# Substitutions in a nanobody against an HTH rpiR-type domain

Our target is the HTH rpiR-type domain-containing protein from Bacillales.

Target sequence: MTLNEQIKAKYIRLSKGQKIVAQYIIKQPKKITTESIARISEEIGVSESTIVRFCYAIDVNGFAALQERLRQDLKNPQVQQVESVLW

Starting nanobody, numbered sequentially along the chain: QVQLQESGGGLVQAGGSLRLSCTASGRTFDLEATGWFRQAPGKDREFVAAISRDGKKQDNAGSVKGRFTISRDNAKNTVYLQMNSLKPEDTAVYYCAAQPLFLGPAAEAFEYWGQGTQVTVSS

Backbone model:
């Protein structure tokens, strides 16, 4: 199960701030793997604590674990299957 | 940060045609799917059709396949629903709706909604 699939499964019940985090990660995954939590917080206008709570809301143990999951998913060509269909 | 405005509703005889328009404003880059729901009196909102931002992918409800066509014009930030061969059972308020990701056709997955436009199909 890719991180994108995991995020989408929880998306509807995320808070407003957590939805902003979710959208940024799905649309800018390479950027997430290289930027600090502080830079991301500044760029998207949510607190660092919101980003951490987002990680736990999708069953990921913190931001560093999220970044590693994204790095692993980006190495796999099949990660992009969700984007090839409407839904 | 996104506003959706429908137009093109009205009264039409059975067998006739209407084209609905949905113009988006605000942070429209954030929208990945835009489409239409409808709600007849006393019924739940029903998915009608949706189209991707680049216009290359779409989904249509079985009840409208072959009769309704969704399209878009990105220069105008507008999504169209061409409704042909209209039937009295197509009578409903039609809502434009959009989601920022590809989350599926369930109404609760759509974050942005227009005010709705009435379509009435007389026999």
């Amino acid at each position: 199960m890719t991180l994108n699939e995991q995020i989408k499964a929880k998306y509807i019940r995320l808070s407003k701030g957590q939805k902003i985090v979710a959208q940024y990660i799905i649309k800018q995954p390479k950027k997430i793997t290289t930027e600090s939590i502080a830079r991301i917080s500044e760029e998207i206008g949510v607190s660092e604590s919101t980003i951490v709570r987002f990680c736990y809301a999708i069953d990921v143990n913190g931001f560093a674990a999220l970044q590693e999951r994204l790095r692993q998913d980006l190495k796999n060509p099949q990660v992009q299957q969700v984007e090839s269909v409407l839904w | 940060q996104v506003q959706l405005q429908e137009s093109g509703g009205g009264l039409v005889q059975a067998g006739g045609s209407l084209r609905l328009s949905c113009t988006a404003s605000g942070r429209t880059f954030d929208l990945e799917a835009t489409g239409w729901f409808r709600q007849a009196p006393g019924k739940d909102r029903e998915f009608v059709a949706a189209i991707s931002r680049d216009g290359k992918k779409q989904d249509n409800a079985g009840s409208v396949k072959g009769r309704f066509t969704i399209s878009r014009d990105n220069a105008k930030n507008t999504v169209y629903l061409q409704m042909n061969s209209l039937k009295p059972e197509d009578t409903a308020v039609y809502y434009c709706a959009a989601q920022p990701l590809f989350l599926g056709p369930a109404a609760e997955a759509f974050e942005y909604w227009g005010q709705g436009t009435q379509v009435t199909v007389s026999s």

Every structure and outcome here comes from prediction, with no affinity measured.

## 1. Position 101

The Leu101Ile variant is predicted to bind more strongly than the starting design. We are in the binder's CDR3 loop, where leucine rests against target Tyr11, Gln23 and Ile26. Isoleucine keeps the same partners, so the contacts alone don't explain the gain. It is similarly hydrophobic but branches nearer the backbone, which may fit this surface better. We carry Ile101 forward.

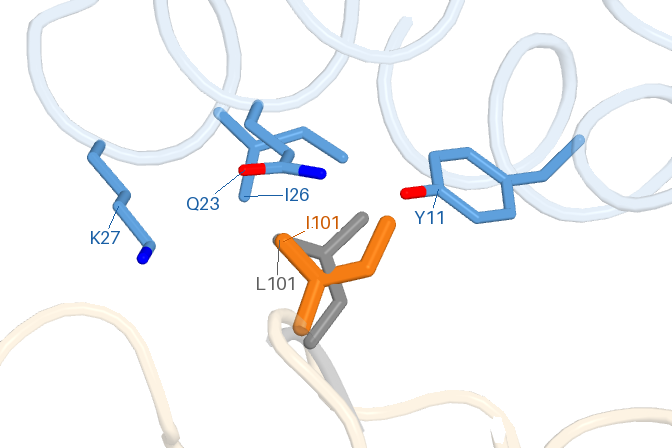
Leu101Ile, with the old side chain in gray, the new one in orange, and target Tyr11, Gln23, Ile26 and Lys27 in blue. Each close-up shows one of several predicted models, with close polar atoms joined by dashes; the text follows the consensus of the predictions, so the two can differ.

## 2. Position 29

Phe29Tyr versus the best design so far: about equivalent in predicted binding. Neither ring at this CDR1 position holds a steady contact with the target, so the added hydroxyl seems to have little to do. Elsewhere, binder Lys57 loses its hydrogen bond to the backbone of target Glu83, at no evident cost. We stay with phenylalanine.

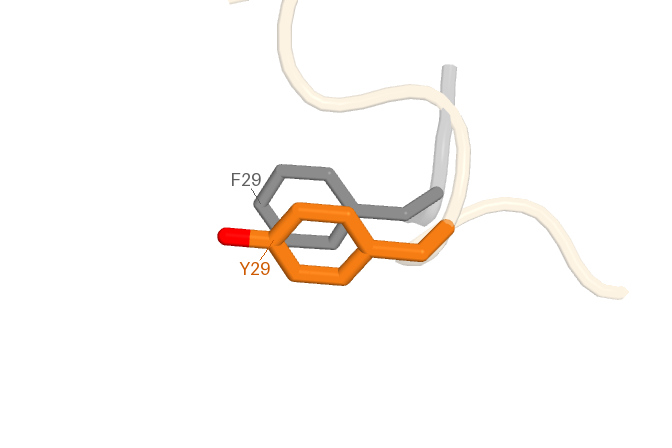
Phe29Tyr, with no target residue near enough to be drawn.

## 3. Positions 50, 102, 103 and 109

For the variant with Ala50Lys, Phe102Leu, Leu103Tyr and Ala109Arg, the predicted strength of binding shrinks sharply. The nanobody can no longer be placed reliably, so we have only the old contacts to reason from.

Binder Ala50, in CDR2, lies against target Trp87. In CDR3, Phe102 meets target Leu86 and hydrogen-bonds through its backbone to target Lys8, Leu103 covers target Lys8 and Tyr11, and Ala109 grazes target Ile12. A long, charged lysine beside the tryptophan is one suspect, but any of these substitutions could contribute. We keep none.

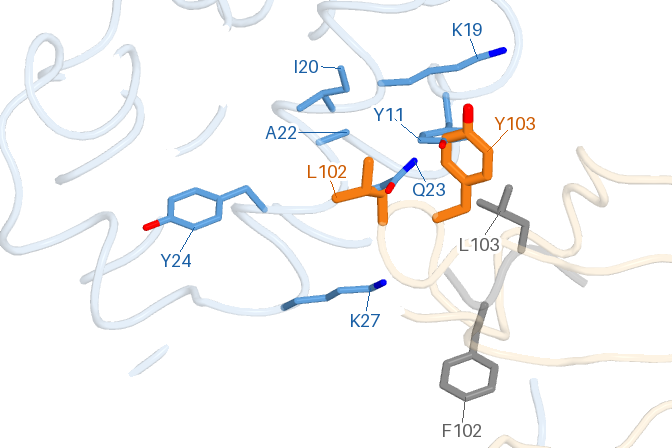
Phe102Leu and Leu103Tyr, overlaid on the earlier design's pose, with target residues including Tyr11, Lys19, Gln23 and Lys27.

## 4. Positions 30, 33, 100 and 101

The variant with Asp30Lys, Ala33Ser, Pro100Arg and Ile101Val is expected to bind far less strongly. No convincing arrangement of the complex emerges. Before the change, the backbones of binder Asp30 and Pro100 hydrogen-bond to target Lys27, and the proline also leans on target Gln23. New positive charges near that lysine could be repelled. Meanwhile, serine adds polarity where Ala33 meets target Trp87, and valine offers less surface to target Tyr11, Gln23 and Ile26. We can't separate these effects, and we drop the set.

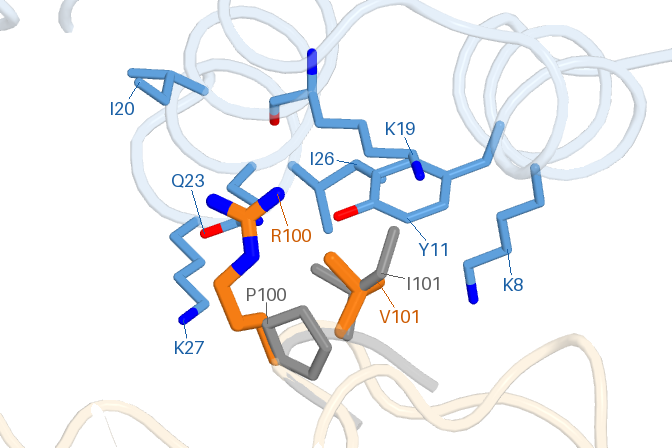
Ile101Val and Pro100Arg, overlaid on the earlier design's pose, with target residues including Tyr11, Gln23, Ile26 and Lys27.

## 5. Position 99

Gln99Tyr versus the best design so far: much weaker in prediction. This time we can assign the loss to one substitution. The glutamine, near the start of CDR3, sits against target Trp87, and with tyrosine there the binder's placement becomes uncertain. You might expect an aromatic ring to suit a tryptophan, but perhaps there is room only for something slimmer and more flexible. Glutamine stays.

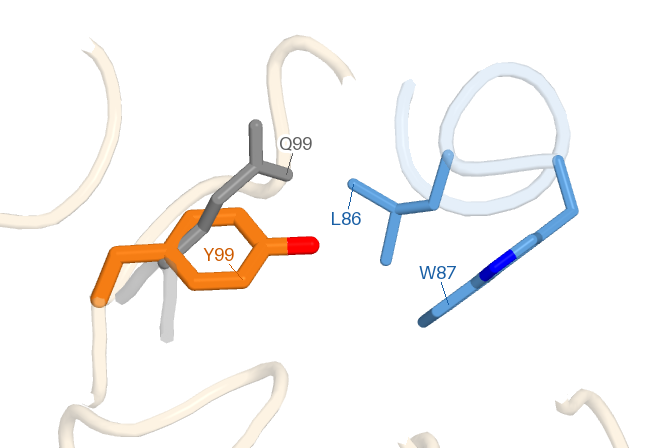
Gln99Tyr, with target Leu86 and Trp87.

## 6. Position 103

For the Leu103Trp variant, the computed strength of binding falls steeply. This CDR3 leucine lies across target Lys8 and Tyr11, whose carbon chain and ring can both accommodate a hydrophobic neighbour. Tryptophan leaves us without a trustworthy complex. The likely inference is that its broad, rigid indole is too large for the spot, and we keep leucine.

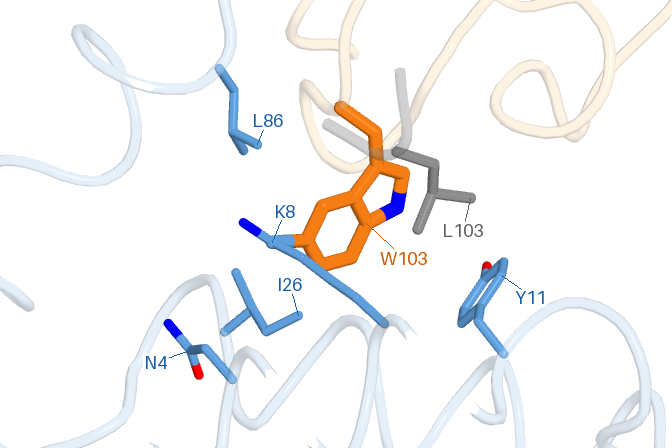
Leu103Trp, with target Asn4, Lys8, Tyr11, Ile26 and Leu86.

## 7. Positions 51, 104, 108 and 109

The variant with Ile51Val, Gly104Leu, Glu108Pro and Ala109Gly is predicted to bind much less strongly. It has no dependable docking position, although the original residues only skim the target: binder Ile51 at target Leu86, Gly104 at target Trp87, and Glu108 and Ala109 at target Ile12. Such light contacts don't explain the loss. Glycine permits unusual backbone angles and proline restricts them, so these substitutions may reshape CDR3. None goes forward.

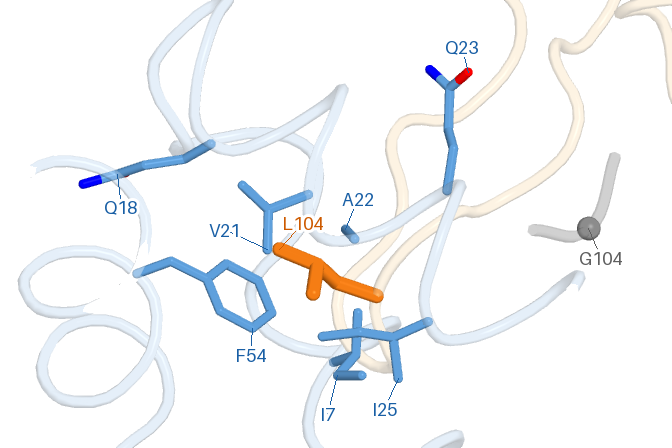
Gly104Leu, overlaid on the earlier design's pose, with target residues including Gln18, Val21, Ala22 and Ile25.

## 8. Positions 52, 99, 105 and 110

Ser52Arg, Gln99Met, Pro105Leu and Phe110Arg together versus the best design so far: far weaker, as modelled. Consider what is being replaced. Binder Gln99, Pro105 and Phe110 all gather around target Trp87, while Ser52 in CDR2 brushes target Leu86. Rebuilding that neighbourhood and adding bulky positive charges may spoil the tryptophan's seat, though the new complex is too uncertain to tell us. We set the variant aside.

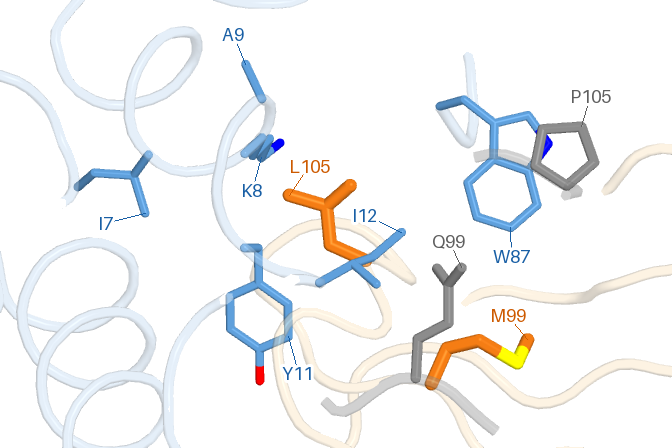
Pro105Leu and Gln99Met, overlaid on the earlier design's pose, with target residues including Lys8, Tyr11, Ile12 and Trp87.

## 9. Positions 51, 59, 101 and 104

With Ile51Leu, Asp59Tyr, Ile101Phe and Gly104Tyr, the expected strength of binding drops a long way. The variant finds no well-defined place on the target. It gives up binder Asp59, which touches and hydrogen-bonds to target Trp87, and Ile101, which fits against target Tyr11, Gln23 and Ile26. Binder Ile51 and Gly104 make only glancing contacts beforehand. Crowding by the new aromatic rings is plausible, but we can't single one out, and we discard all four substitutions.

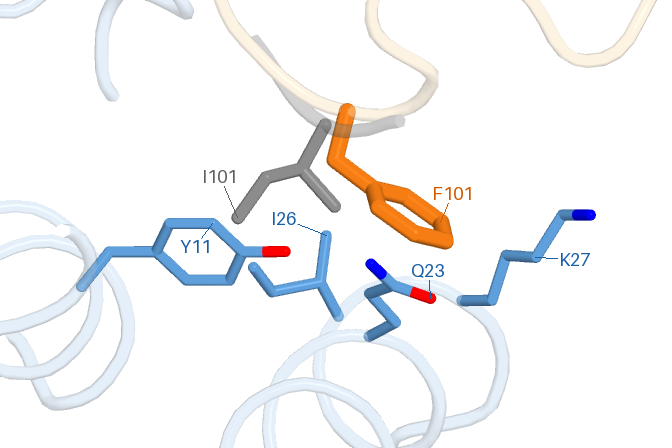
Ile101Phe, with target Tyr11, Gln23, Ile26 and Lys27.

## 10. Positions 32, 59, 100 and 109

The variant with Glu32Leu, Asp59Thr, Pro100Thr and Ala109Thr is computed to bind far less strongly. Its position on the target is unresolved. In the best design so far, binder Glu32 and Pro100 engage target Lys27, Asp59 engages target Trp87, and Ala109 just reaches target Ile12. Removing an acid beside the lysine, a loop-stiffening proline and a partner for the tryptophan could disturb several parts of the interface at once. We leave these behind.

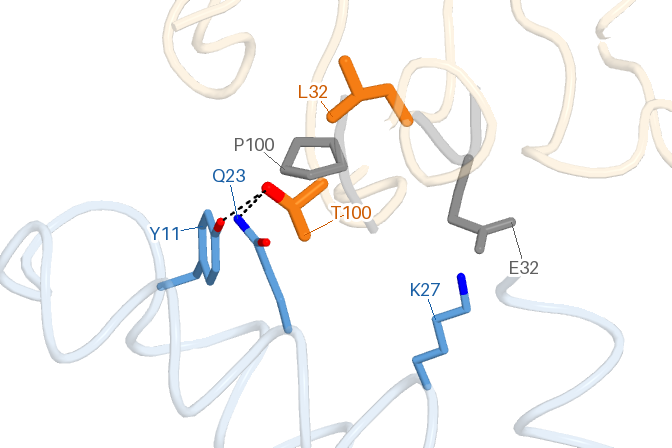
Pro100Thr and Glu32Leu, with target Tyr11, Gln23 and Lys27.

## 11. Positions 50, 51, 102 and 105

Ala50Trp, Ile51Ser, Phe102Ile and Pro105Met versus the best design so far: much weaker predicted binding. All these positions face the target's C-terminal tail, with binder Ala50 and Pro105 against target Trp87, Phe102 against target Leu86, and Ile51 at that leucine's edge. Larger residues at 50 and 105 may occupy the space the tail needs. Without a credible complex that remains a guess, and we keep none of them.

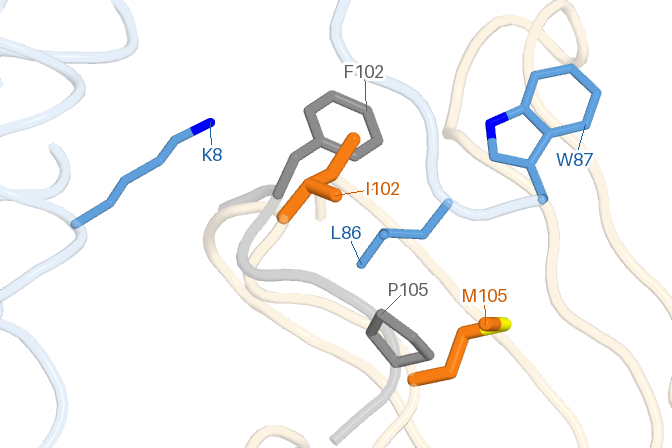
Phe102Ile and Pro105Met, with target Lys8, Leu86 and Trp87.

## 12. Positions 29, 32, 58 and 111

For the variant with Phe29Tyr, Glu32Asp, Gln58Thr and Glu111Asp, the predicted strength of binding grows. Notice that both acids get shorter and keep their charge. In CDR1, Glu32 simply rests against target Lys27, whereas Asp32 forms a salt bridge with it. In CDR3, Asp111 keeps the hydrogen bond to target Tyr11, settles against that residue, and gains a salt bridge with target Lys19. Binder Tyr29 has no steady contact, and Thr58, like the glutamine, only grazes target Leu86.

Elsewhere, binder Phe102 picks up target Val85, and binder Glu108 closes on target Ile12. Against that, binder Arg53 approaches the like charge of target Lys27, and binder Lys57 loses its bond to the backbone of target Glu83. The salt bridges are an attractive explanation, though neither is tested alone. All four substitutions go forward.

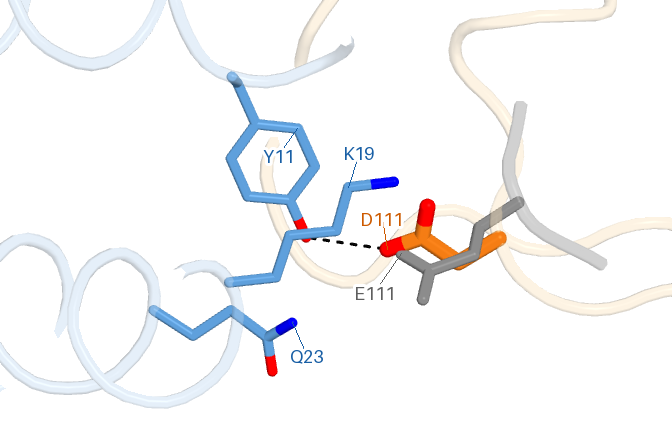
Glu111Asp, with target Tyr11, Lys19 and Gln23.

## 13. Position 33

The Ala33Leu variant is predicted to bind less strongly than the best design so far. Both side chains at this CDR1 position touch target Trp87. We even gain contacts: binder Tyr29 with target Lys27, binder Ile101 with target Lys8, and a hydrogen bond from binder Tyr112 to target Gln23. So the contacts don't account for the decline. Perhaps the tryptophan sits more comfortably over a small methyl group. We retain alanine.

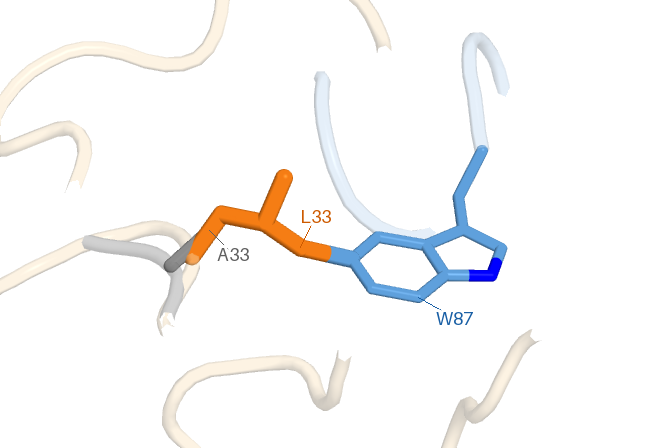
Ala33Leu, with target Trp87.

## 14. Positions 30, 31, 100 and 109

Asp30Gln, Leu31Met, Pro100Met and Ala109Ser versus the best design so far: weaker in prediction. Binder Gln30 and Met100 preserve the backbone hydrogen bonds to target Lys27. The glutamine also lies along that lysine, and the methionine still meets target Gln23. Binder Met31 loses a faint contact with target Lys27, and Ser109 remains at the fringe of target Ile12.

Farther away, binder Asp54 reaches target Ser84 and binder Ile101 reaches target Lys8, but the salt bridge from binder Asp111 to target Lys19 disappears. That loss may outweigh the added packing. We don't adopt the variant.

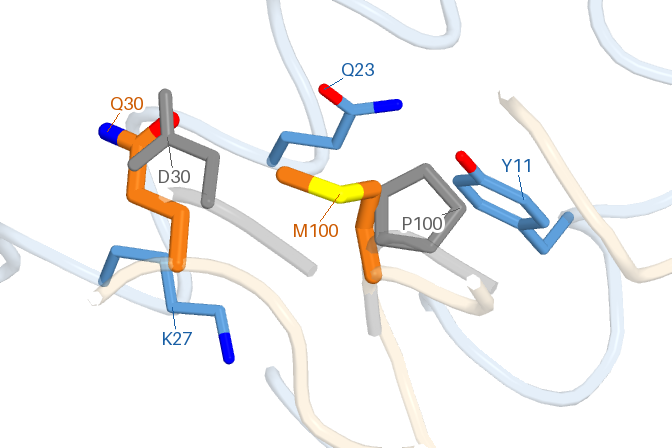
Pro100Met and Asp30Gln, with target Tyr11, Gln23 and Lys27.

## 15. Positions 30, 56, 109 and 110

With Asp30Ser, Lys56Gly, Ala109Phe and Phe110Tyr, the modelled strength of binding rises. Binder Phe109 now presses against target Ile12, which alanine hardly reaches. Ser30 keeps the backbone bond to target Lys27, and binder position 56 has no steady contact before or after.

The whole nanobody also shifts. Binder Gln1 meets target Ile20, and the binder's own Arg27 lies against target Ile44 and hydrogen-bonds to the backbone of target Glu43. In exchange, binder Pro105 and the new Tyr110 let go of target Trp87, and binder Glu108 leaves target Ile12. Better hydrophobic cover of that isoleucine may help, as may the shift, but no substitution is isolated. We carry all four forward.

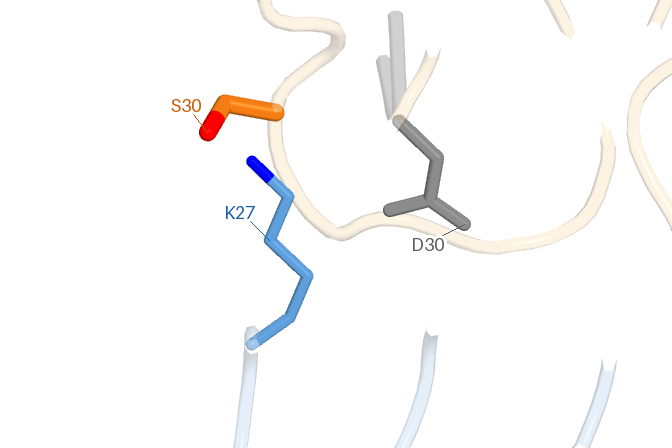
Asp30Ser, with target Lys27.

## 16. Position 54

The Asp54Ser variant is expected to bind about as strongly as the best design so far. Neither residue at this CDR2 position engages the target consistently, which may be why removing the charge matters so little. We keep aspartate.

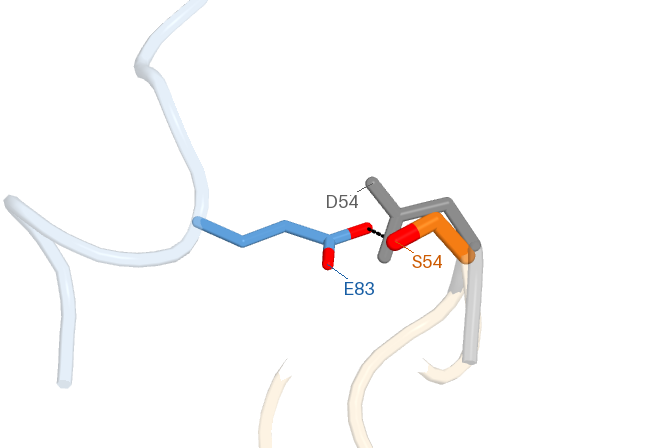
Asp54Ser, with target Glu83.

## 17. Positions 52, 103, 111 and 112

Ser52Pro, Leu103Asn, Asp111Glu and Tyr112Trp versus the best design so far: far weaker computed binding. We lose any reliable picture of the complex, and every replaced residue has a role in the old one. Binder Ser52 touches target Val85 and Trp87, Leu103 covers target Lys8 and Tyr11, Asp111 holds target Tyr11 and Lys19, and Tyr112 touches and hydrogen-bonds to target Gln23. Lost hydrophobic packing, a constrained backbone or displaced polar groups could each be responsible. We keep none of these substitutions.

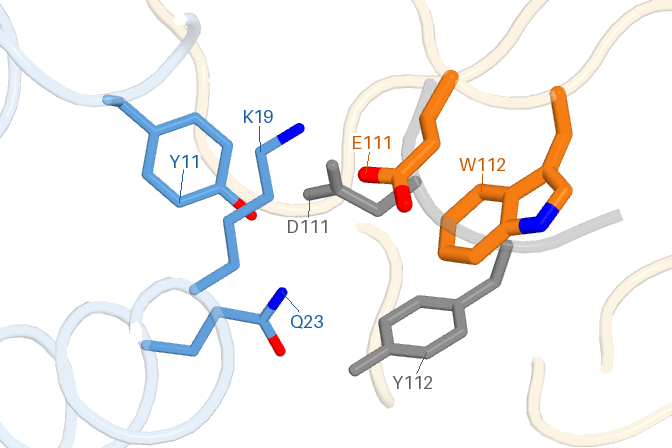
Asp111Glu and Tyr112Trp, with target Tyr11, Lys19 and Gln23.

## What this target asks of a binder

Our best design overall is variant 15, which carries Phe29Tyr, Asp30Ser, Glu32Asp, Lys56Gly, Gln58Thr, Leu101Ile, Ala109Phe, Phe110Tyr and Glu111Asp. It is predicted to bind far more strongly than the start, with moderate confidence in the modelled interface.

Final sequence: QVQLQESGGGLVQAGGSLRLSCTASGRTYSLDATGWFRQAPGKDREFVAAISRDGGKTDNAGSVKGRFTISRDNAKNTVYLQMNSLKPEDTAVYYCAAQPIFLGPAAEFYDYWGQGTQVTVSS

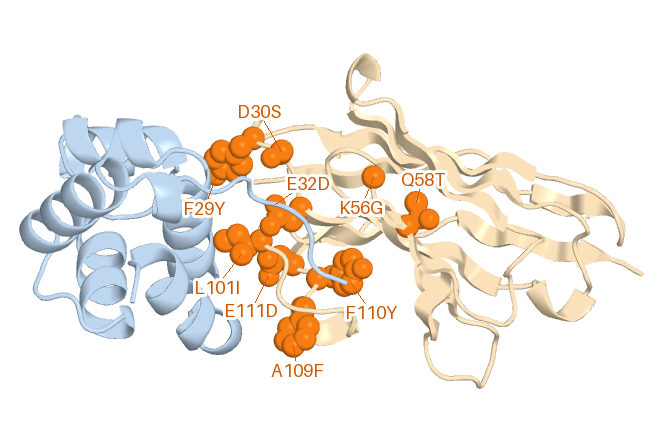
The final complex, with the target in pale blue, the binder in pale orange, and side chains that differ from the start as orange spheres.

Along the target's helices, the predictions favor medium-sized hydrophobic side chains in CDR3: Ile101 against target Lys8, Tyr11, Gln23 and Ile26, and Leu103 against target Lys8 and Tyr11. They also favor designs with short acids facing lysines, binder Asp32 at target Lys27 and binder Asp111 at target Lys19, and with Phe109 over target Ile12, although these all arrive in groups. Binder Pro100 and Tyr112 lie against target Gln23. So does Tyr29, which has no steady contact when introduced but reaches target Tyr24, Lys27 and Gln28 as well in the final model.

At the target's tail, Val85 to Trp87, the favored design offers small residues at binder positions 33, 50 and 52, with Phe102 and Lys57 alongside.

The clearest thing to avoid is extra bulk where the binder already meets the target, since Ala33Leu, Gln99Tyr and Leu103Trp each weaken predicted binding alone. More tentatively, the predictions disfavor sets of substitutions that add positive charge near target Lys27 or Trp87, or that alter the glycine and prolines in the middle of CDR3.